Reshaping a nanobody against ribosomal protein bS20

The target is bS20, a protein of the small ribosomal subunit, here from the Patescibacteria group.

Target sequence: MPITKSAKKALRQNKRRRQRNLRQLNAMREIIKKIRKLVDENKKAAEGEPRQGREEALKLLPQAYKVIDKTAKIGVIKRNNAARKKSRLTKLISRGSSETAPKQS

The site is mostly helical, with a few loop residues at its edges, and mixes hydrophobic side chains with charged and polar ones. The binder is a nanobody with three binding loops, CDR1 to CDR3, numbered sequentially rather than by an antibody scheme.

Starting nanobody: EVQLVESGGGLVQPGGSLRLSCVGSGRNYRPAIMGWYRQAPGQEPEFLARIVADDYTEYADSVKGRFTISRDLAKSTVYLQMDYLKPEDTAVYYCNALTYSAPPDAWGQGTQVTVSS

A model of the two together, with the target as the first chain:
């Protein structure tokens, strides 16, 4: 049975969708990896070396939120997964600071 | 040297609304992340909401759809609009700010919210 025009169109659309999804997933992974690397460099900074990793990670955080939310919007990850990724990334940056809320009396 | 002051708490009936405000001050107050937490007696603090640059937000599942975080950078203020309040929302509410350059991160003193009939 020969392949119909509709079947050929569907195959092209699925390939484009798959490639778009992979590009978006990779973009999300790369921004998260970059932030993690900056945090790790901040932890490993020796006396006299630059200690700008936290500030740089914070400057990237809005872009990371944007990329993670878009990845969920197009269906590559679920919304609760996106929320968890944003929360974990933010906690990663804030560790070693005043992370503990004031306790009630 | 960064200071945060919460206001807007109080007593409200179930189903009611409150808007909390948190005003930041200090020579180096440049918040990258602002957020709200709450703590009921004998409980660990609970994350509620945060806002980052370009007004991207995150909400805890327990308050999504009922609470809205917003901010006015010109006034150095972050807000928490709380709608459809329930008795289990009773707690001390704290704001928090993570700054770009100033250590350590800042916390407010808290404001009491009580929801009861």
């Amino acid at each position: 049975m020969p392949i119909t025009k509709s079947a050929k169109k569907a195959l092209r659309q699925n390939k484009r969708r798959r490639q778009r999804n992979l590009r978006q997933l990779n973009a999300m992974r790369e921004i998260i990896k970059k932030i993690r690397k900056l945090v790790d460099e901040n932890k490993k900074a020796a006396e006299g070396e630059p200690r700008q990793g936290r500030e740089e990670a914070l400057k990237l955080l809005p872009q990371a939120y944007k990329v993670i939310d878009k990845t969920a919007k197009i269906g590559v990850i679920k919304r609760n997964n996106a929320a968890r990724k944003k929360s974990r990334l933010t906690k990663l940056i804030s560790r070693g600071s005043s992370e503990t809320a004031p306790k009630q009396s | 040297e960064v200071q945060l002051v919460e206001s807007g708490g109080g007593l409200v009936q179930p189903g009611g609304s409150l808007r909390l405000s948190c005003v930041g001050s200090g020579r180096n107050y440049r918040p990258a992340i602002m957020g709200w937490y709450r703590q009921a007696p004998g409980q660990e603090p609970e994350f509620l909401a945060r806002i980052v640059a370009d007004d991207y937000t995150e909400y805890a599942d327990s308050v999504k759809g009922r609470f809205t975080i917003s901010r006015d950078l010109a006034k150095s203020t972050v807000y928490l609009q709380m709608d459809y309040l329930k008795p289990e929302d009773t707690a001390v509410y704290y704001c928090n700010a993570l700054t770009y350059s100033a250590p350590p991160d800042a916390w407010g003193q808290g404001t009491q919210v009580t929801v009861s009939s």

Every structure and binding effect described here is computed, not measured. Replacements are always in the binder, and each design is compared with the reference, the best design up to that point.

1. Swapped into the starting design, Ala102 to Ser in CDR3 leaves predicted binding about the same. Both side chains only graze the target's Arg54, so the added hydroxyl seems to find little to do. The reference keeps Ala102.

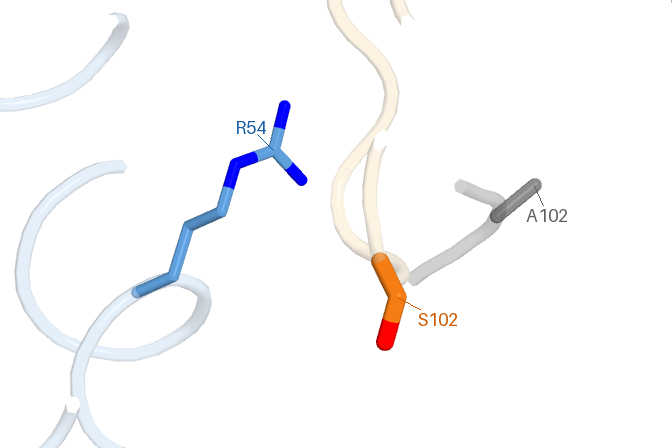
Ala102 to Ser near target Arg54, with the old binder laid onto the new pose, the old side chain gray, the new one orange and target residues blue. These views use one predicted model apiece and draw its polar contacts as dashes; the description keeps to bonds found in a majority of the models.

2. Once Val52 to Tyr, Glu58 to Leu and Leu98 to Ala are in the sequence, predicted affinity is far lower. In the reference, Val52 rests on the target's Pro62 and Tyr65, Glu58 hydrogen-bonds to Tyr65 and the Ser87 backbone, and Leu98 meets Ser94. The variant has no reliable placement, and the blame cannot be divided.

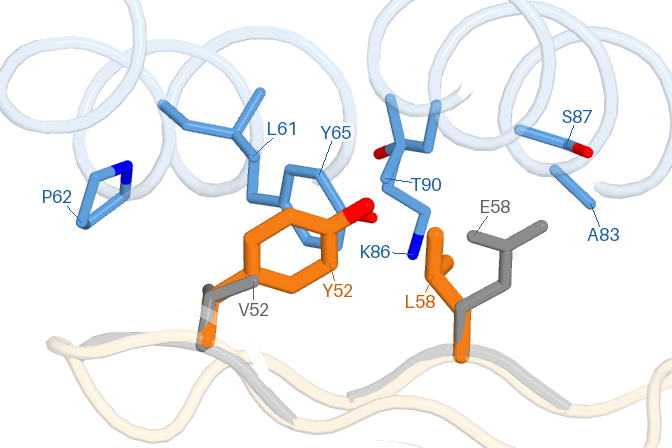
Glu58 to Leu and Val52 to Tyr, laid onto the earlier pose near target Pro62, Tyr65 and Ser87.

3. With Leu98 to Trp in CDR3, the binder is predicted to underperform the reference. Leucine lies against the target's Ser94, while the tryptophan variant cannot be placed with confidence. The large ring may not fit against this helix.

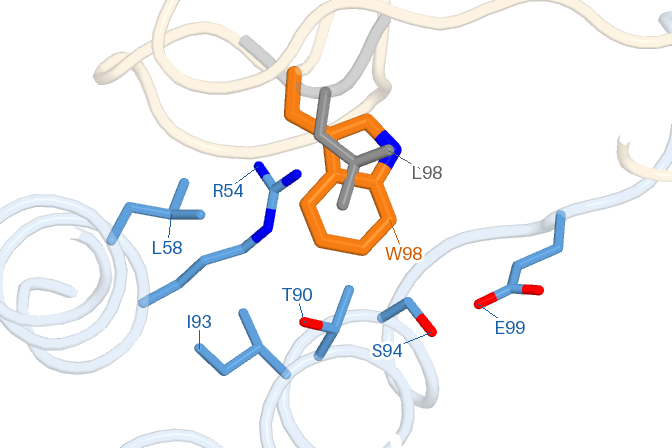
Leu98 to Trp near target Arg54, Leu58, Ile93 and Ser94.

4. After Thr99 to Leu, Ala102 to Ser and Pro104 to Arg, all in CDR3, the model suggests tighter binding. Position 99 loses its backbone hydrogen bond to the target's Arg54, Ser102 makes one to Glu55, and Arg104 brushes Arg54. The pose shifts, bringing the binder's Tyr37 onto target Ser98 and its Tyr56 onto Lys86 and Ser87. Ser102 alone was neutral, so the gain presumably needs at least one of the others. All three enter the reference.

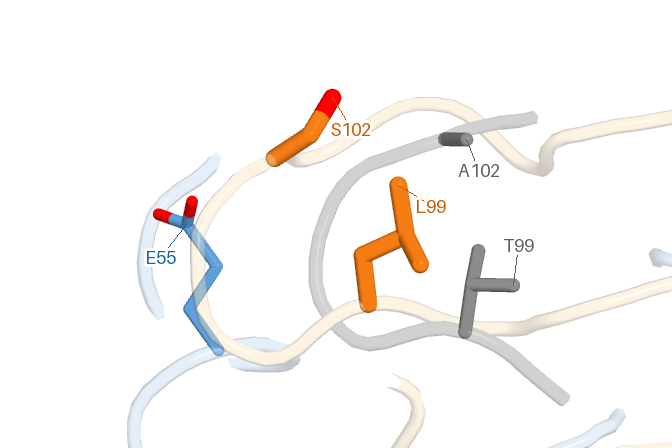
Thr99 to Leu and Ala102 to Ser, with target Glu55.

5. Introducing Tyr100 to Phe in CDR3 impairs predicted binding. The ring still covers the target's Leu58 and Lys59 and adds Glu55, but the pose moves and the binder's Tyr37 and Leu98 lose their contacts with target Ser98 and Arg54. The hydroxyl may help seat the loop, though no hydrogen bond shows how.

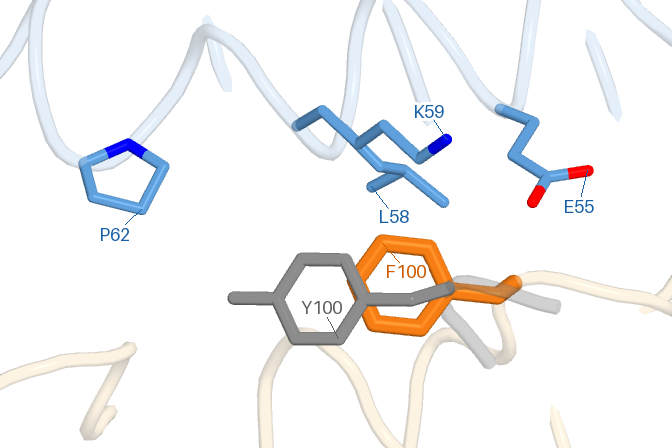
Tyr100 to Phe beside target Glu55, Leu58, Lys59 and Pro62.

6. Once Tyr56 to Val is in CDR2, computed affinity is essentially unchanged. Valine keeps contact with the target's Tyr65 and Lys86 but loses the hydrogen bond to the Ser87 backbone. New contacts from the binder's Ile33 and Val52 to target Thr90 may compensate. The reference retains Tyr56.

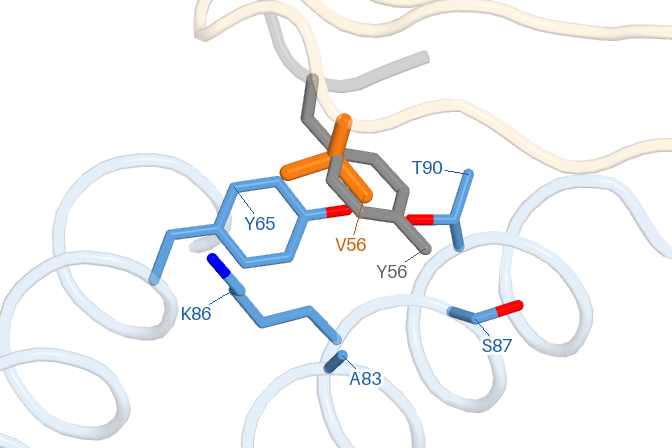
Tyr56 to Val near target Tyr65, Lys86, Ser87 and Thr90.

7. With Arg50 to Thr and Asp105 to Asn, the modelled binder falls far short of the reference. Arg50 had hydrogen-bonded to the target's Ser94, and Asp105 had formed a salt bridge with Arg54 and hydrogen bonds to Ser97 and Thr100. No dependable pose emerges. Neutral asparagine cannot form that salt bridge, but losing Arg50 could matter as much.

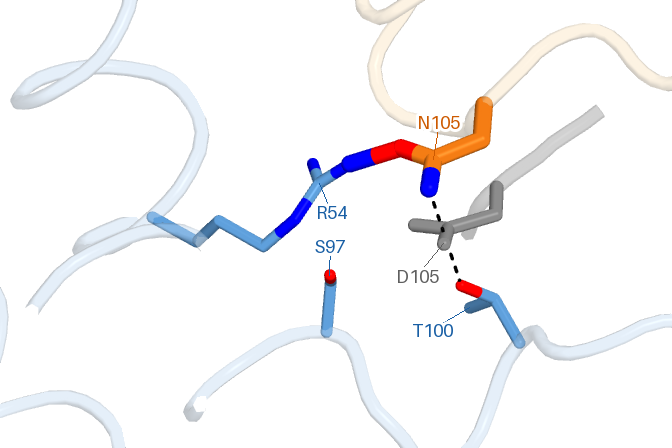
Asp105 to Asn near target Arg54, Ser97 and Thr100.

8. After Tyr56 to Leu, Leu98 to Ser and Tyr100 to Gln, binding is expected to be looser. Leu56 gives up the hydrogen bond to the target's Ser87. Ser98 gains one to Arg54 but leaves Ile93, and Gln100 gains one to the Leu58 backbone. These polar bonds may be a poor trade for hydrophobic cover around target Leu58.

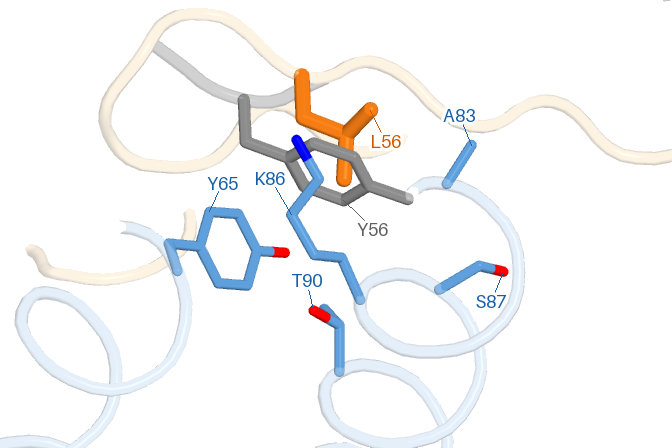
Tyr56 to Leu near target Tyr65, Lys86 and Ser87.

9. Swapped in together, Asn28 to Thr, Tyr56 to Phe and Asp105 to Pro weaken predicted binding. Position 28, in CDR1, makes no lasting contact either way. As the pose shifts, Phe56 moves from the target's Lys86 and Ser87 toward Lys66. Pro105 touches Ser97 but forfeits the Arg54 salt bridge and both hydrogen bonds, a plausible source of the decline.

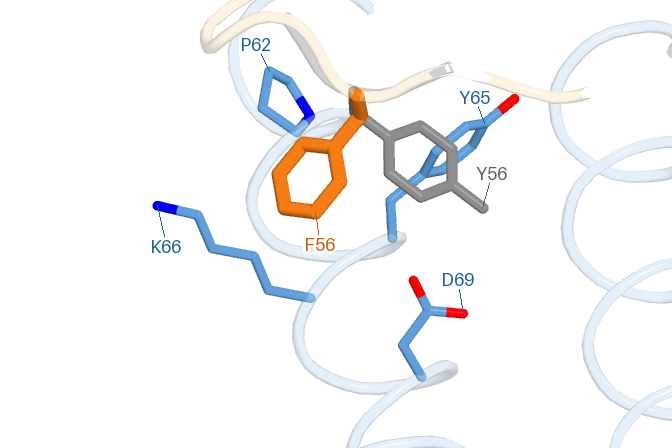
Tyr56 to Phe near target Tyr65 and Lys66, with the old binder laid onto the new pose.

10. Once Ala53 to Leu and Tyr56 to Phe are in CDR2, predicted affinity is higher. Alanine hardly reached the target, whereas Leu53 settles against its Leu61, Pro62 and Tyr65. Phe56 loses the tyrosine's hydrogen bond but lies across target Tyr65, Ala83, Lys86 and Ser87. Together they appear to cover this hydrophobic patch more fully, and both join the reference.

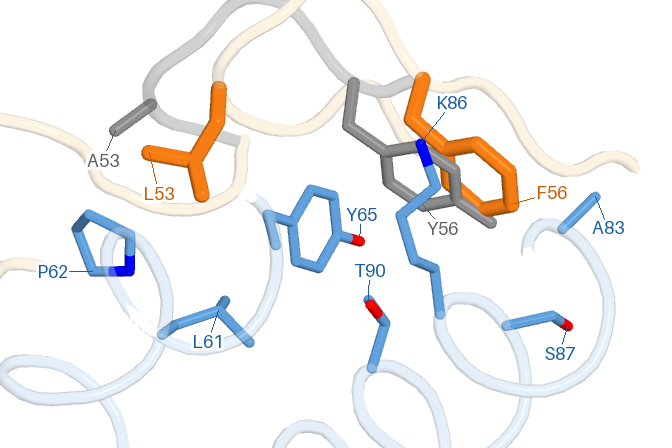
Tyr56 to Phe and Ala53 to Leu, with target Leu61, Pro62, Tyr65, Ala83 and Lys86.

11. With Leu53 to Trp, Ser102 to Tyr and Pro103 to Gln, the binder trails the reference in the prediction. Trp53 meets the same three target residues as leucine, and Tyr102 only skims Glu55, so the bulk adds no partners. Gln103 touches the target's Gln52 but loses proline's backbone hydrogen bond to Arg54.

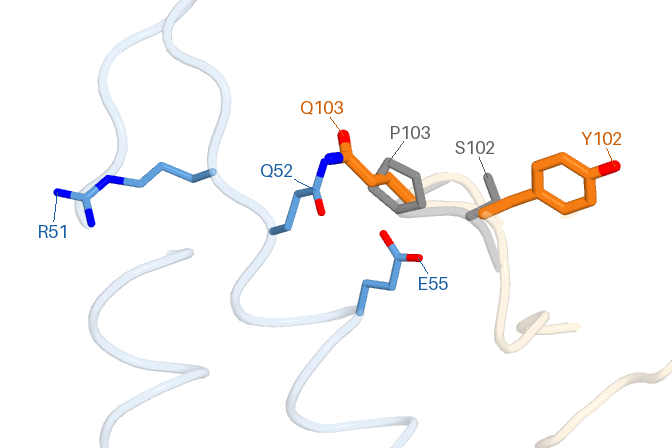
Pro103 to Gln and Ser102 to Tyr near target Arg51, Gln52 and Glu55.

12. After Arg50 to Glu and Leu99 to Val, predicted binding is much looser. Arginine was only lightly touching the target, and Glu50 even hydrogen-bonds to its Ser94, while position 99 still grazes Leu58. Elsewhere, the binder's Tyr37, Glu58 and Asp105 lose contacts with target Ser98, Lys91 and Ser97. The local contacts do not explain so large a drop.

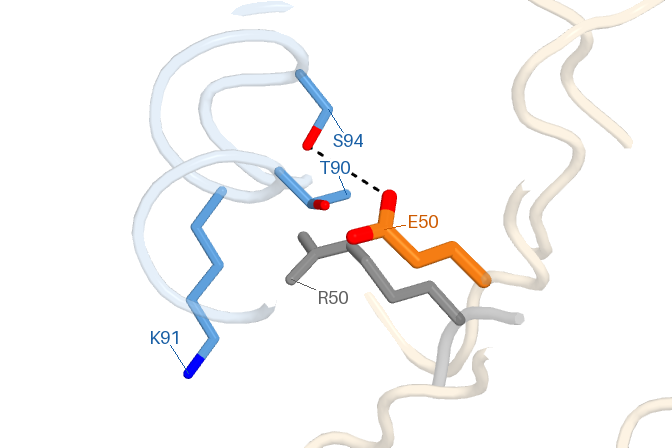
Arg50 to Glu near target Thr90, Lys91 and Ser94.

13. Bringing Val52 to Thr and Asp54 to Tyr into CDR2 impairs modelled binding. Thr52 stays on the target's Tyr65. Tyr54 removes a negative charge near target Asp69 and lands on Pro62 and Tyr65, but the binder's Leu53 loses all three of its contacts. The new ring may be displacing a better-fitting neighbor.

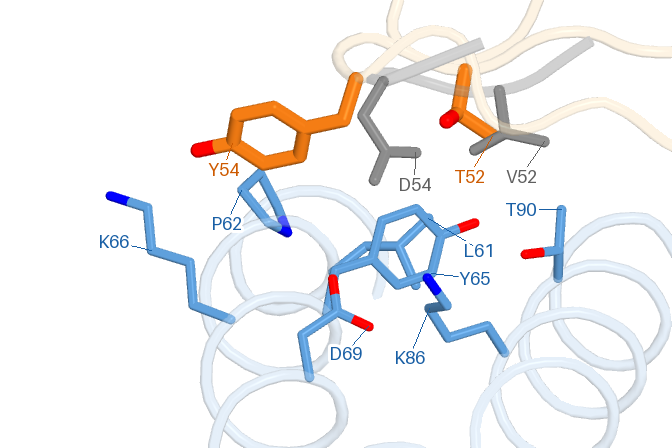
Val52 to Thr and Asp54 to Tyr near target Pro62, Tyr65 and Asp69.

14. Once Leu53 to Gly, Phe56 to Trp and Leu99 to Thr are in the sequence, computed affinity is far lower. Glycine removes the side chain that covered the target's Leu61, Pro62 and Tyr65, and tryptophan enlarges the ring beside it. Leu99 had made only slight contact. With no trustworthy pose, damage to the CDR2 patch remains a guess.

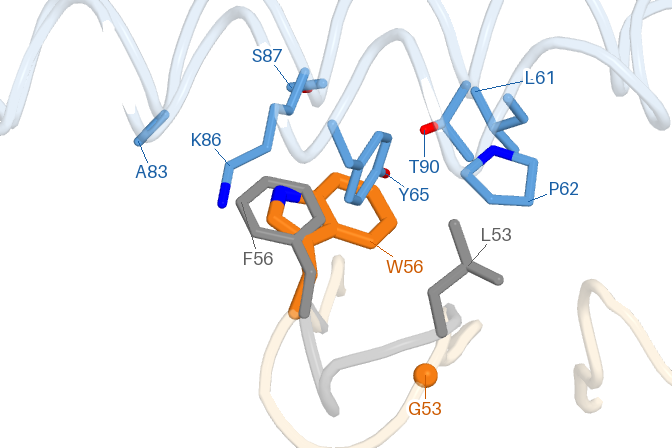
Phe56 to Trp and Leu53 to Gly, laid onto the earlier pose near target Leu61, Pro62, Tyr65 and Lys86.

15. With Asp54 to Lys in CDR2, the binder is predicted to outbind the reference. Aspartate sat close to the target's Asp69, and lysine makes no stable contact at all. The gain probably comes from relieving that repulsion without disturbing the binder's Leu53, as the tyrosine design did. The binder's Val52 also gains target Thr90. Lys54 is carried forward.

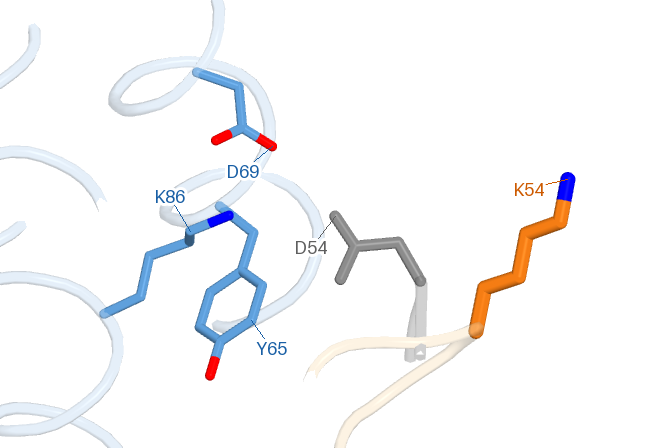
Asp54 to Lys near target Tyr65, Asp69 and Lys86.

16. After Phe56 to Ile and Pro103 to Ser, the model points to much looser binding. Ile56 keeps the target's Tyr65 but lets go of Ala83, Lys86 and Ser87. Ser103 trades target Pro50 for Arg51, and its backbone hydrogen bond moves from Arg54 to Glu55. The binder's Gln39 also leaves target Gln104. Valine was tolerated at 56 earlier, so losing the ring may not be the whole story.

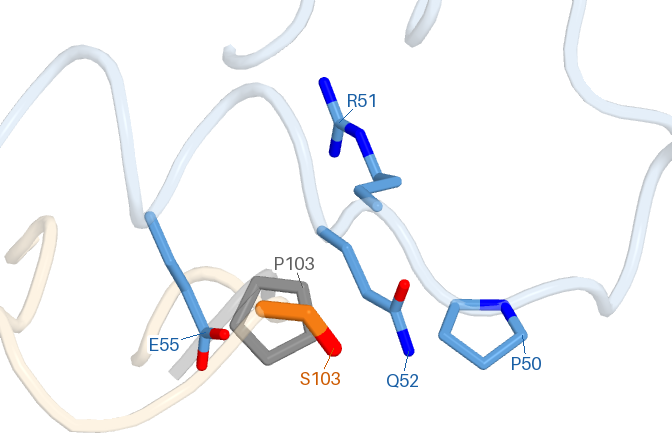
Pro103 to Ser near target Pro50, Arg51 and Glu55.

17. Placed in the reference, Leu53 to Phe and Arg104 to Gly reduce predicted binding. Phe53 reaches the same target residues as leucine, while Gly104 loses the target's Pro50. Backbone hydrogen bonds from the binder's Ser102 to target Glu55 and from Gln39 to Gln104 also disappear. Glycine may loosen CDR3, though the two replacements cannot be separated.

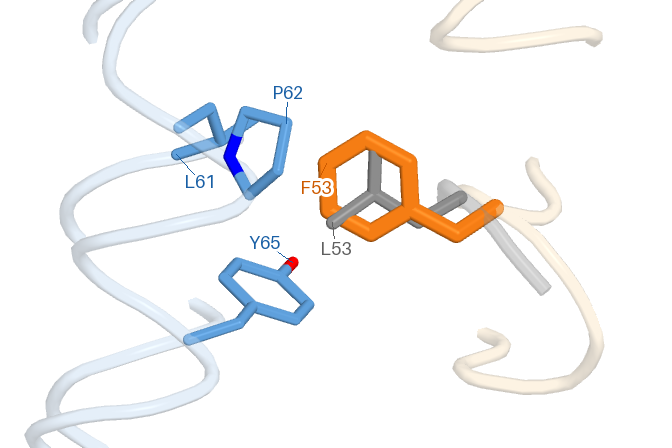
Leu53 to Phe against target Leu61, Pro62 and Tyr65.

18. Once Leu98 to Val and Pro103 to Gly are in CDR3, expected affinity is about the same. Val98 still touches the target's Arg54 and Leu58. Gly103 loses Pro50 and Glu55 but keeps the backbone hydrogen bond to Arg54, which may be this position's more important job. The reference stands.

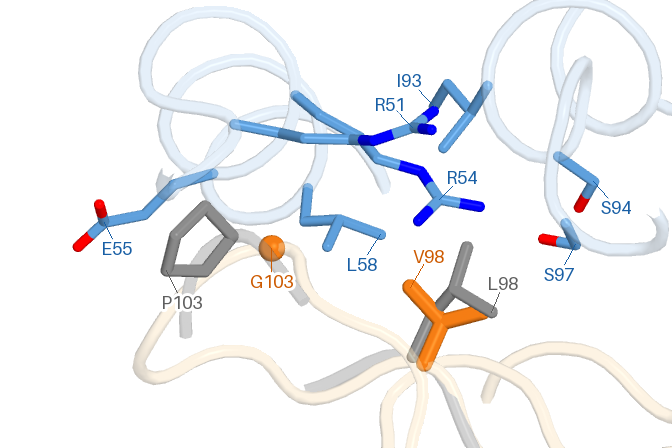
Leu98 to Val and Pro103 to Gly near target Arg54, Glu55 and Leu58.

The best overall is design 15, which carries Leu53, Lys54, Phe56, Leu99, Ser102 and Arg104. It is predicted to bind far better than the start, with moderate confidence in its interface.

Final nanobody: EVQLVESGGGLVQPGGSLRLSCVGSGRNYRPAIMGWYRQAPGQEPEFLARIVLKDFTEYADSVKGRFTISRDLAKSTVYLQMDYLKPEDTAVYYCNALLYSSPRDAWGQGTQVTVSS

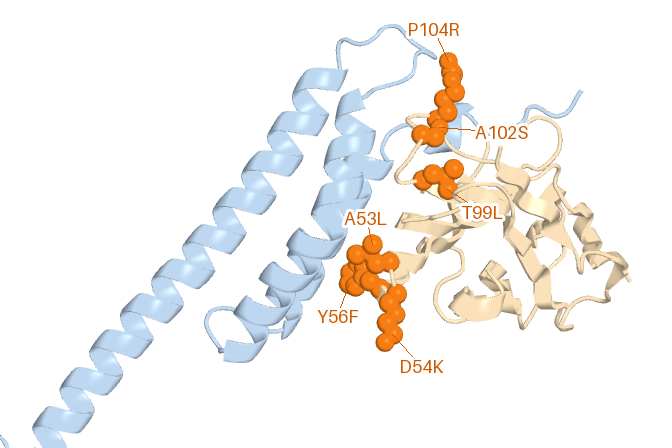
The final complex, with the target pale blue, the binder pale orange and the side chains that differ from the start as orange spheres.

The predictions favor hydrophobic cover from CDR2 around the target's Leu61, Pro62 and Tyr65: valine at 52, leucine at 53 and phenylalanine at 56, with Glu58 bonding to target Ser87. At binder position 54, near target Asp69, they prefer lysine to aspartate.

In CDR3, they favor a modest aliphatic side chain at 98 and tyrosine at 100 around the target's Leu58. Target Arg54 is best met by Asp105 and the backbone of position 103. The binder's framework completes the interface, with Tyr37, Gln39, Tyr94 and Trp107 holding the target from Ser98 to Gln104.

The clearest things to avoid are tryptophan at 98 and phenylalanine at 100, each predicted to weaken binding on its own. Designs that replace Arg50 or Asp105, or put an aromatic ring or glycine at 53, also fare worse, though always alongside other replacements.